Substitutions in an antibody Fv modelled against the FAD assembly factor SdhE

The target is SdhE from Acetobacteraceae, a small FAD assembly factor. The site is a helical surface bearing both acidic and basic side chains, flanked by loop segments near the two ends of the chain. Every structure and outcome below comes from prediction, and none from laboratory measurement.

Target sequence: MPPVTIPDEAPGDAETLPPRQRRMLFRALHRGTKECDLMLGGFVRRNIADFSGPELAELERILEMPDVDLTDWLSGRRPVPEEARGPLLDRIISAAGEPGSGMPDEIR

Starting Fv: VH: EVKLVESGGGLVQPGGSRKLSCAASGFTVFKNHMAWVRQAPGKGPEWVAFIIAESTETYYADTVTGRFTISRENAKNTLYLEMSSLRSEDTAMYYCARARGSFKGGLYLDYWGQGTSVTVSS VL: DVVMTQTPLSLPVSLGDQASISCRSSQSLSDDDTKNVLHWYLQKPGQSPKLLIYKVSNRFSGVPDRFSGSGSGTDFTLKISRVEAEDLGVYFCSQSKGHRYTFGGGTKLEIK

The prefixes H: and L: mark the antibody's heavy and light chains, each numbered sequentially; unprefixed residues belong to the target. Each round is built on and compared with the working design, the best found up to that point.

Round 1. Methionine is put in place of H:Phe30, a CDR-H1 residue that lies against Ala95 and Glu98. Predicted binding is reduced. The variant has no reliable pose, so its contacts cannot be read. A flexible chain may cover this patch less well than a flat, rigid ring.

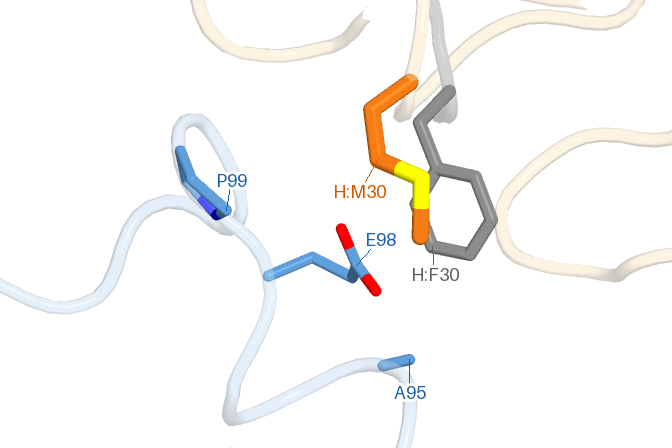
Methionine in place of H:Phe30 near Ala95, Glu98 and Pro99, with the old side chain gray, the new one orange and target residues blue. Only one of the repeated predictions is pictured each time, with dashes for its possible hydrogen bonds; a bond that most other predictions lack is treated as absent in the text.

Round 2. Glutamate replaces H:Lys31 in CDR-H1. The lysine touches Arg46, despite their shared positive charge, and also contacts Ser101 and hydrogen-bonds to its backbone. The substitution reduces predicted binding, and the complex is not placed with confidence. Although the new charge might seem to suit Arg46, a carboxylate cannot donate a hydrogen bond and may sit poorly beside the loop's backbone carbonyls.

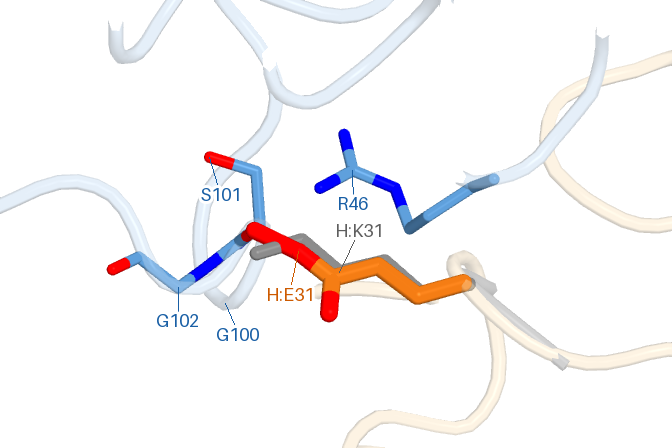
Glutamate in place of H:Lys31, with Arg46 and the Gly100–Gly102 segment.

Round 3. Arginine takes the place of H:Ile52, a CDR-H2 residue with no consistent target contact. Predicted binding is improved, and this becomes the working design. The arginine forms a salt bridge with Glu55, hydrogen-bonds to the Asp50 backbone and rests against the like-charged Arg91. H:His33 gains a hydrogen bond to Asp50, and H:Ala53 and H:Ser55 engage Arg91, while H:Lys104 loses its packing against Asp50. Reaching the acidic patch probably outweighs any repulsion from Arg91.

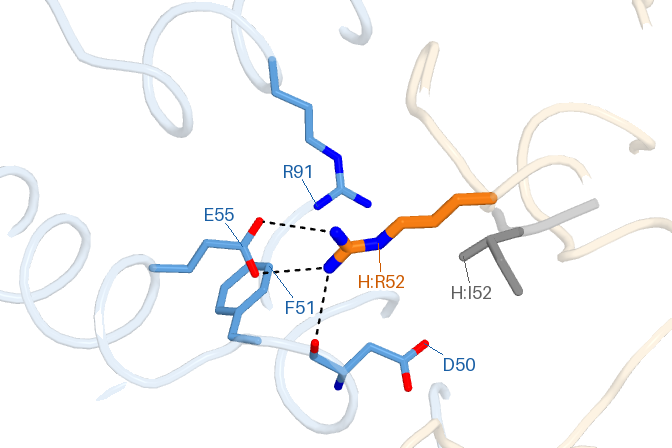
Arginine in place of H:Ile52, with Asp50, Phe51, Glu55 and Arg91.

Round 4. Aspartate is substituted for H:Phe30, whose ring still meets Ala95 and Glu98. Predicted binding is greatly reduced, and no dependable pose emerges. The likely costs are lost nonpolar surface and a negative charge next to Glu98.

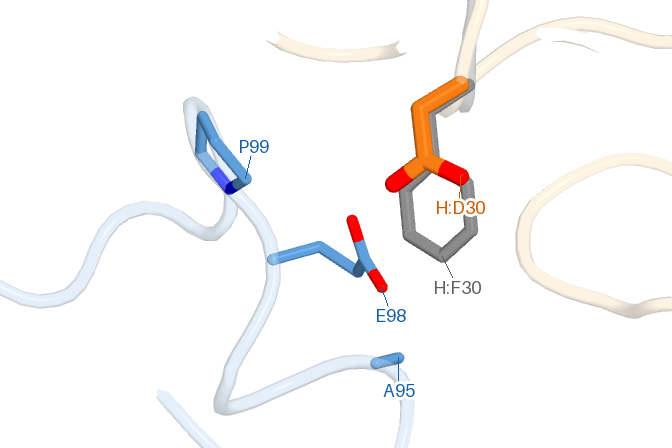
Aspartate in place of H:Phe30, overlaid on the earlier design's pose near Ala95, Glu98 and Pro99.

Round 5. Lysine replaces H:His33, the CDR-H1 residue hydrogen-bonded to Asp50. A large improvement in predicted binding follows, and the substitution is kept. The pose shifts, and the lysine forms a salt bridge with Asp50. A full positive charge on a long side chain probably complements this carboxylate better than a largely neutral histidine does.

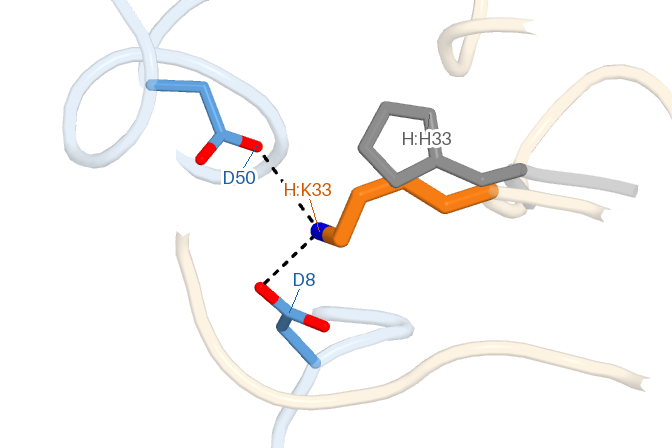
Lysine in place of H:His33, with Asp8 and Asp50.

Round 6. Arginine is tried in place of H:Phe30, the ring against Ala95 and Glu98. Predicted binding is reduced. The arginine touches Glu98 and hydrogen-bonds to the Pro99 backbone, but leaves Ala95 and brings its charge close to Arg46. Elsewhere, contacts are both gained and lost. The new polar contact apparently does not repay the loss of aromatic packing.

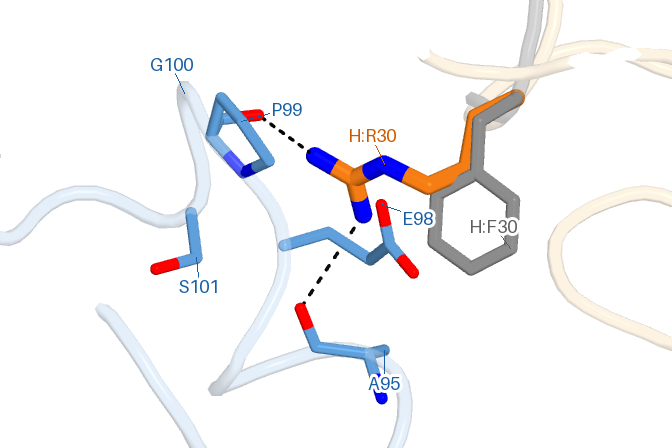
Arginine in place of H:Phe30, with Ala95 and the Glu98–Ser101 segment.

Round 7. Glutamine replaces H:Lys31, which touches Arg46 and Ser101 and now hydrogen-bonds to the Gly100 backbone. Predicted binding is essentially unchanged, so the lysine stays. Glutamine keeps the Arg46 contact without the like charge and bonds to the Ser101 backbone. H:Tyr108 gains a hydrogen bond to Asp13, while H:Arg100 leaves Ala10. Unlike glutamate, both lysine and glutamine can donate hydrogen bonds, which may be what matters here.

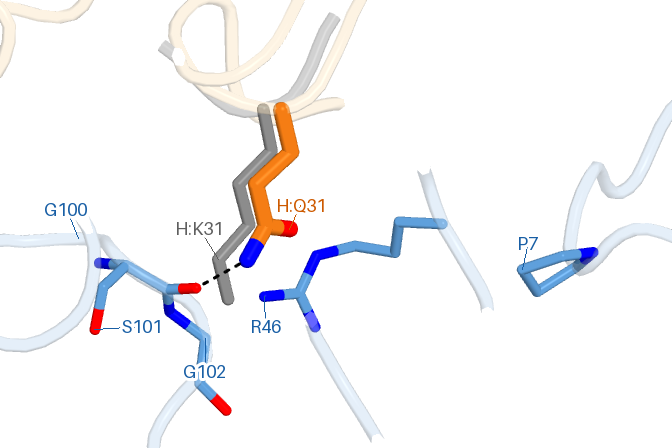
Glutamine in place of H:Lys31, with Arg46 and the Gly100–Gly102 segment.

Round 8. Three substitutions are combined: methionine for H:Phe30, glutamine for H:Lys31 and asparagine for H:Phe103. The first two residues contact Ala95 and Glu98, and Arg46 and the Gly100–Ser101 loop, respectively; H:Phe103, in CDR-H3, lies against Asp50 and bonds to it through its backbone. Together they reduce predicted binding. Methionine touches Glu98 and Ser101 but misses Ala95, glutamine bonds to the Gly100 and Ser101 backbone, and asparagine preserves both Asp50 contacts. Losing the ring at H:30 may contribute, but the effects cannot be separated.

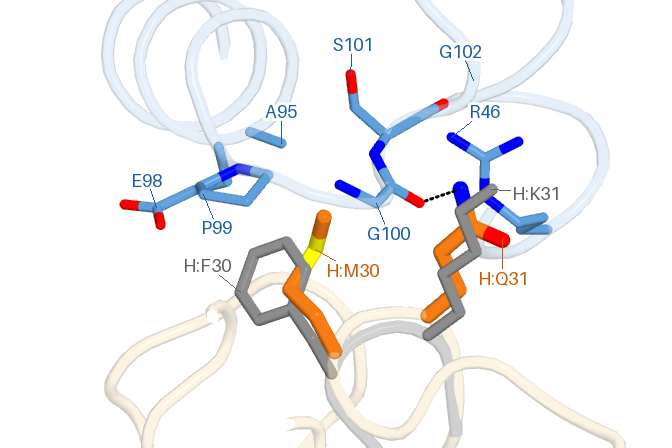
Glutamine in place of H:Lys31 and methionine in place of H:Phe30, with Arg46, Ala95 and the Glu98–Gly102 segment.

Round 9. Proline goes in place of L:Asn36, a CDR-L1 residue that makes no lasting contact with the target. Predicted binding is about the same, and the substitution is not retained. The proline makes no lasting contact either, which probably explains the lack of effect.

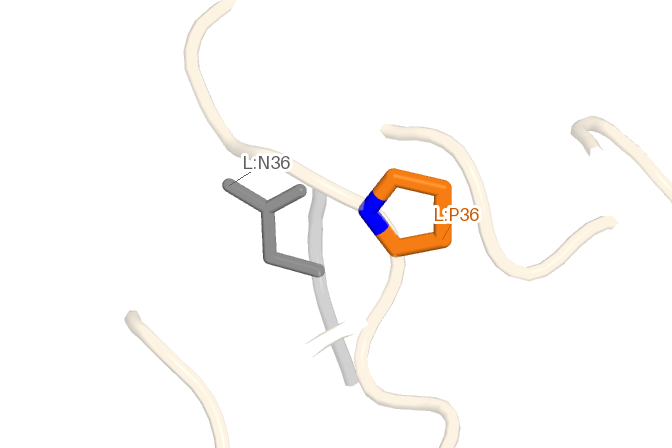
Proline in place of L:Asn36, with the old binder overlaid on the new pose and no target residue near enough to draw.

Round 10. Aspartate replaces H:Ser55, which rests against Arg91 from CDR-H2. The result is reduced predicted binding. The aspartate forms a salt bridge with Arg91 but also lies near the target's Glu55. Repulsion, or a larger group in a confined space, may more than cancel the new ion pair.

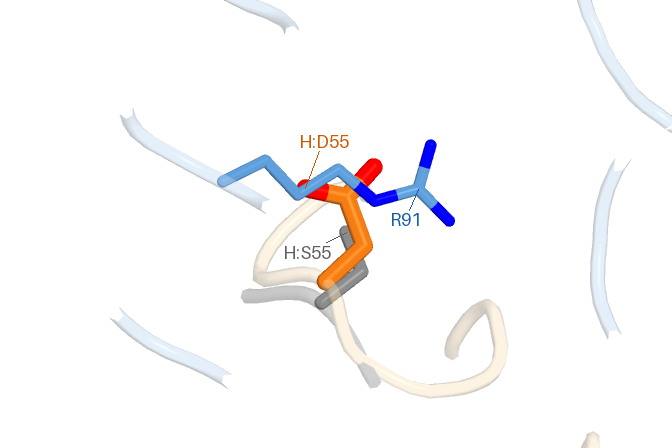
Aspartate in place of H:Ser55, with Arg91.

Round 11. Methionine for H:Phe30 and asparagine for H:Phe103 are joined by histidine in place of the framework residue L:Tyr54. The phenylalanines contact Ala95 and Glu98, and Asp50, respectively, while the tyrosine only grazes Pro11. Predicted binding holds level, and the working design stands. Methionine touches only Ser101, asparagine keeps the Asp50 contacts, and histidine has no stable partner. H:Thr28 and H:Ala75 gain contacts with Gly100 and Pro99, which may offset the losses, including the bond from H:Lys31 to Gly100.

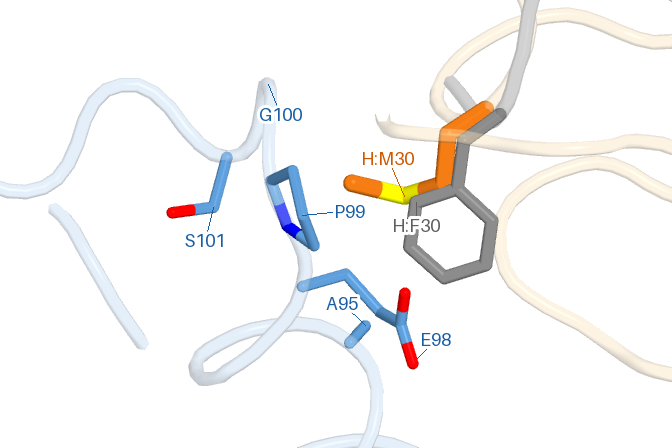
Methionine in place of H:Phe30, with Ala95 and the Glu98–Ser101 segment.

Round 12. Isoleucine is substituted for H:Arg100, a CDR-H3 residue lying against Asp8 and Ala10. Predicted binding is reduced. The shorter side chain loses Asp8 and only brushes Ala10. Arginine's reach and positive charge probably suit this acidic N-terminal segment better.

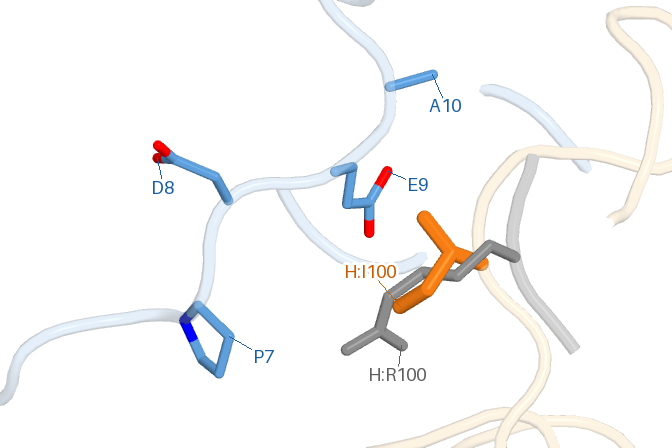
Isoleucine in place of H:Arg100, with Pro7, Asp8, Glu9 and Ala10.

Round 13. Tyrosine is put in place of the same H:Arg100, the neighbor of Asp8 and Ala10. This greatly reduces predicted binding. The pose shifts, with tyrosine contacting Ala10 and Pro11 and bonding to the Pro11 backbone, and H:Thr28 bonding to Asp8. These contacts do not explain the loss, though both replacements at H:100 remove a positive charge.

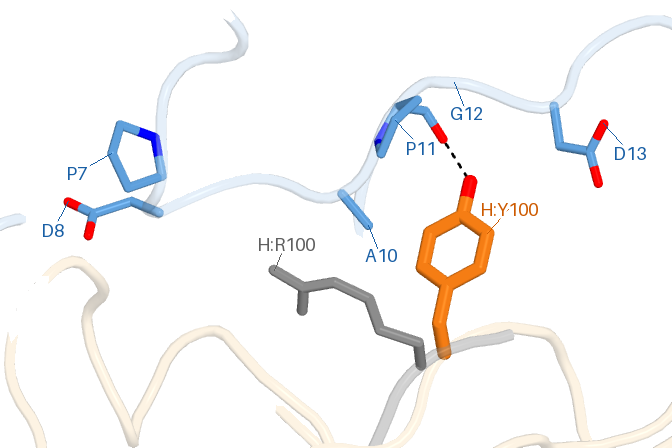
Tyrosine in place of H:Arg100, with Asp8, Ala10, Pro11 and Asp13.

Round 14. Threonine replaces H:Ser55, adding a methyl group to the residue beside Arg91. Predicted binding is sharply reduced. Threonine still touches Arg91, but H:Arg52 loses its Glu55 salt bridge and its bond to the Asp50 backbone, and H:Lys31 loses its bond to Gly100. Taken with round 10, this suggests that the position has little room for anything larger than serine.

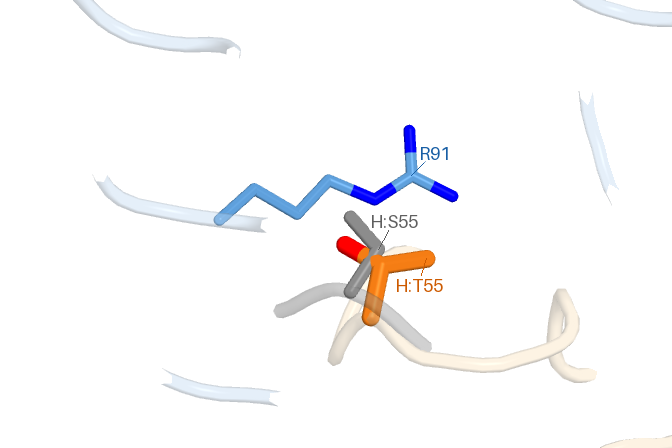
Threonine in place of H:Ser55, with Arg91.

Round 15. Isoleucine for H:Thr28 is combined with methionine for H:Phe30 and glutamine for H:Lys31, all in CDR-H1. The threonine now has no regular contact, the phenylalanine meets Ala95 and Glu98, and the lysine meets Arg46, Gly100 and Ser101. Predicted binding is effectively unchanged, and the set is not kept. Isoleucine touches Gly100, methionine spans Ala95, Glu98 and Ser101, and glutamine touches Arg46 and bonds to the Ser101 backbone. The added loop contacts may balance the loss of the ring.

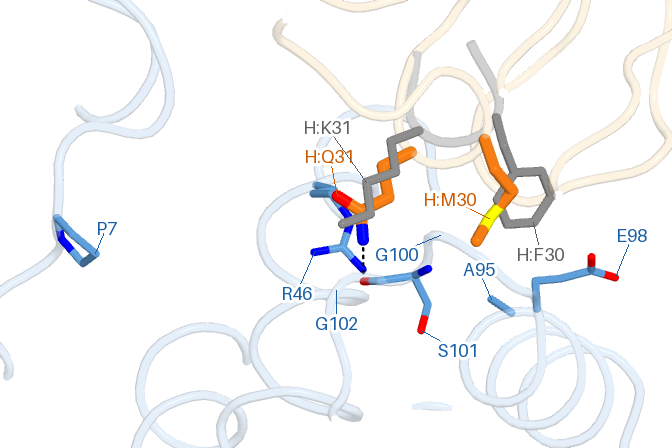
Glutamine in place of H:Lys31 and methionine in place of H:Phe30, with Arg46, Ala95, Glu98 and Ser101.

Round 16. Isoleucine for H:Thr28 and glutamine for H:Lys31 are combined with histidine for L:Tyr54. The threonine has no regular partner, the lysine contacts Arg46, Gly100 and Ser101, and the tyrosine grazes Pro11. Predicted binding is improved, and all three are carried forward. In a shifted pose, isoleucine and H:Phe30 both meet Ser101, and glutamine bonds to its backbone while touching Arg46. Histidine has no stable contact, and H:Arg100 leaves Asp8. A closer fit of CDR-H1 around Ser101 is a plausible reason, but no single substitution can be credited.

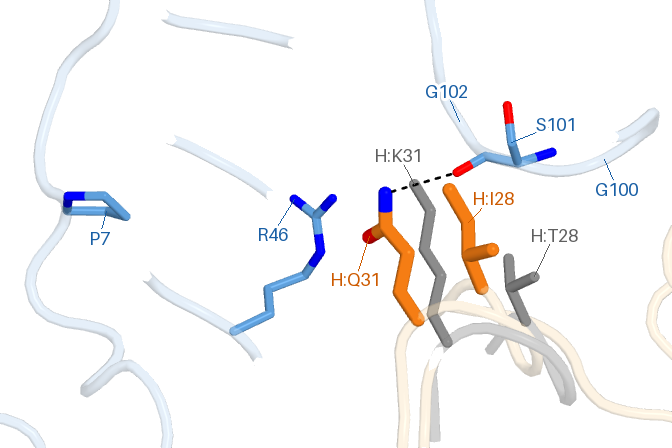
Glutamine in place of H:Lys31 and isoleucine in place of H:Thr28, with Arg46 and the Gly100–Gly102 segment.

The best design overall is that of round 16, carrying H:Ile28, H:Gln31, H:Lys33, H:Arg52 and L:His54. Its interface is modelled with confidence, and its predicted binding is greatly improved over the start.

Final Fv: VH: EVKLVESGGGLVQPGGSRKLSCAASGFIVFQNKMAWVRQAPGKGPEWVAFIRAESTETYYADTVTGRFTISRENAKNTLYLEMSSLRSEDTAMYYCARARGSFKGGLYLDYWGQGTSVTVSS VL: DVVMTQTPLSLPVSLGDQASISCRSSQSLSDDDTKNVLHWYLQKPGQSPKLLIHKVSNRFSGVPDRFSGSGSGTDFTLKISRVEAEDLGVYFCSQSKGHRYTFGGGTKLEIK

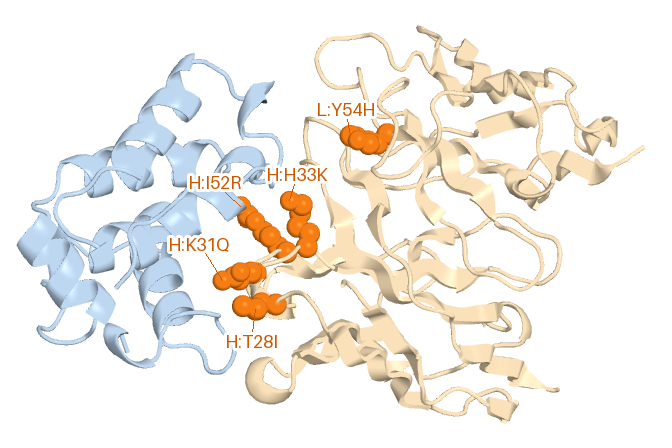
The final complex, with the target pale blue, the binder pale orange and the side chains that differ from the start as orange spheres.

For this target, the predictions favor an interface carried by the heavy chain, with long, positive side chains facing the acidic patch: lysine at H:33 for Asp50 and arginine at H:52 for Glu55. H:Glu54, never varied, pairs with Arg46 and also contacts Phe43, Asn47 and Arg91, while H:Asn74 bonds to Glu98. H:103 bonds to Asp50 through its backbone, whether it is phenylalanine or asparagine. Along the C-terminal loop, the predictions favor phenylalanine at H:30 against Ala95 and Glu98, a hydrogen-bond donor at H:31 and, in the combination tested, isoleucine at H:28.

They also favor keeping the small serine at H:55 and the arginine at H:100, although neither has a steady contact in the final model. They disfavor either charge at H:30, an acid at H:31, aspartate or threonine at H:55, and isoleucine or tyrosine at H:100. On this surface of mixed charge, a new salt bridge is not enough if the side chain also comes near a like charge that outweighs it or crowds its neighbors.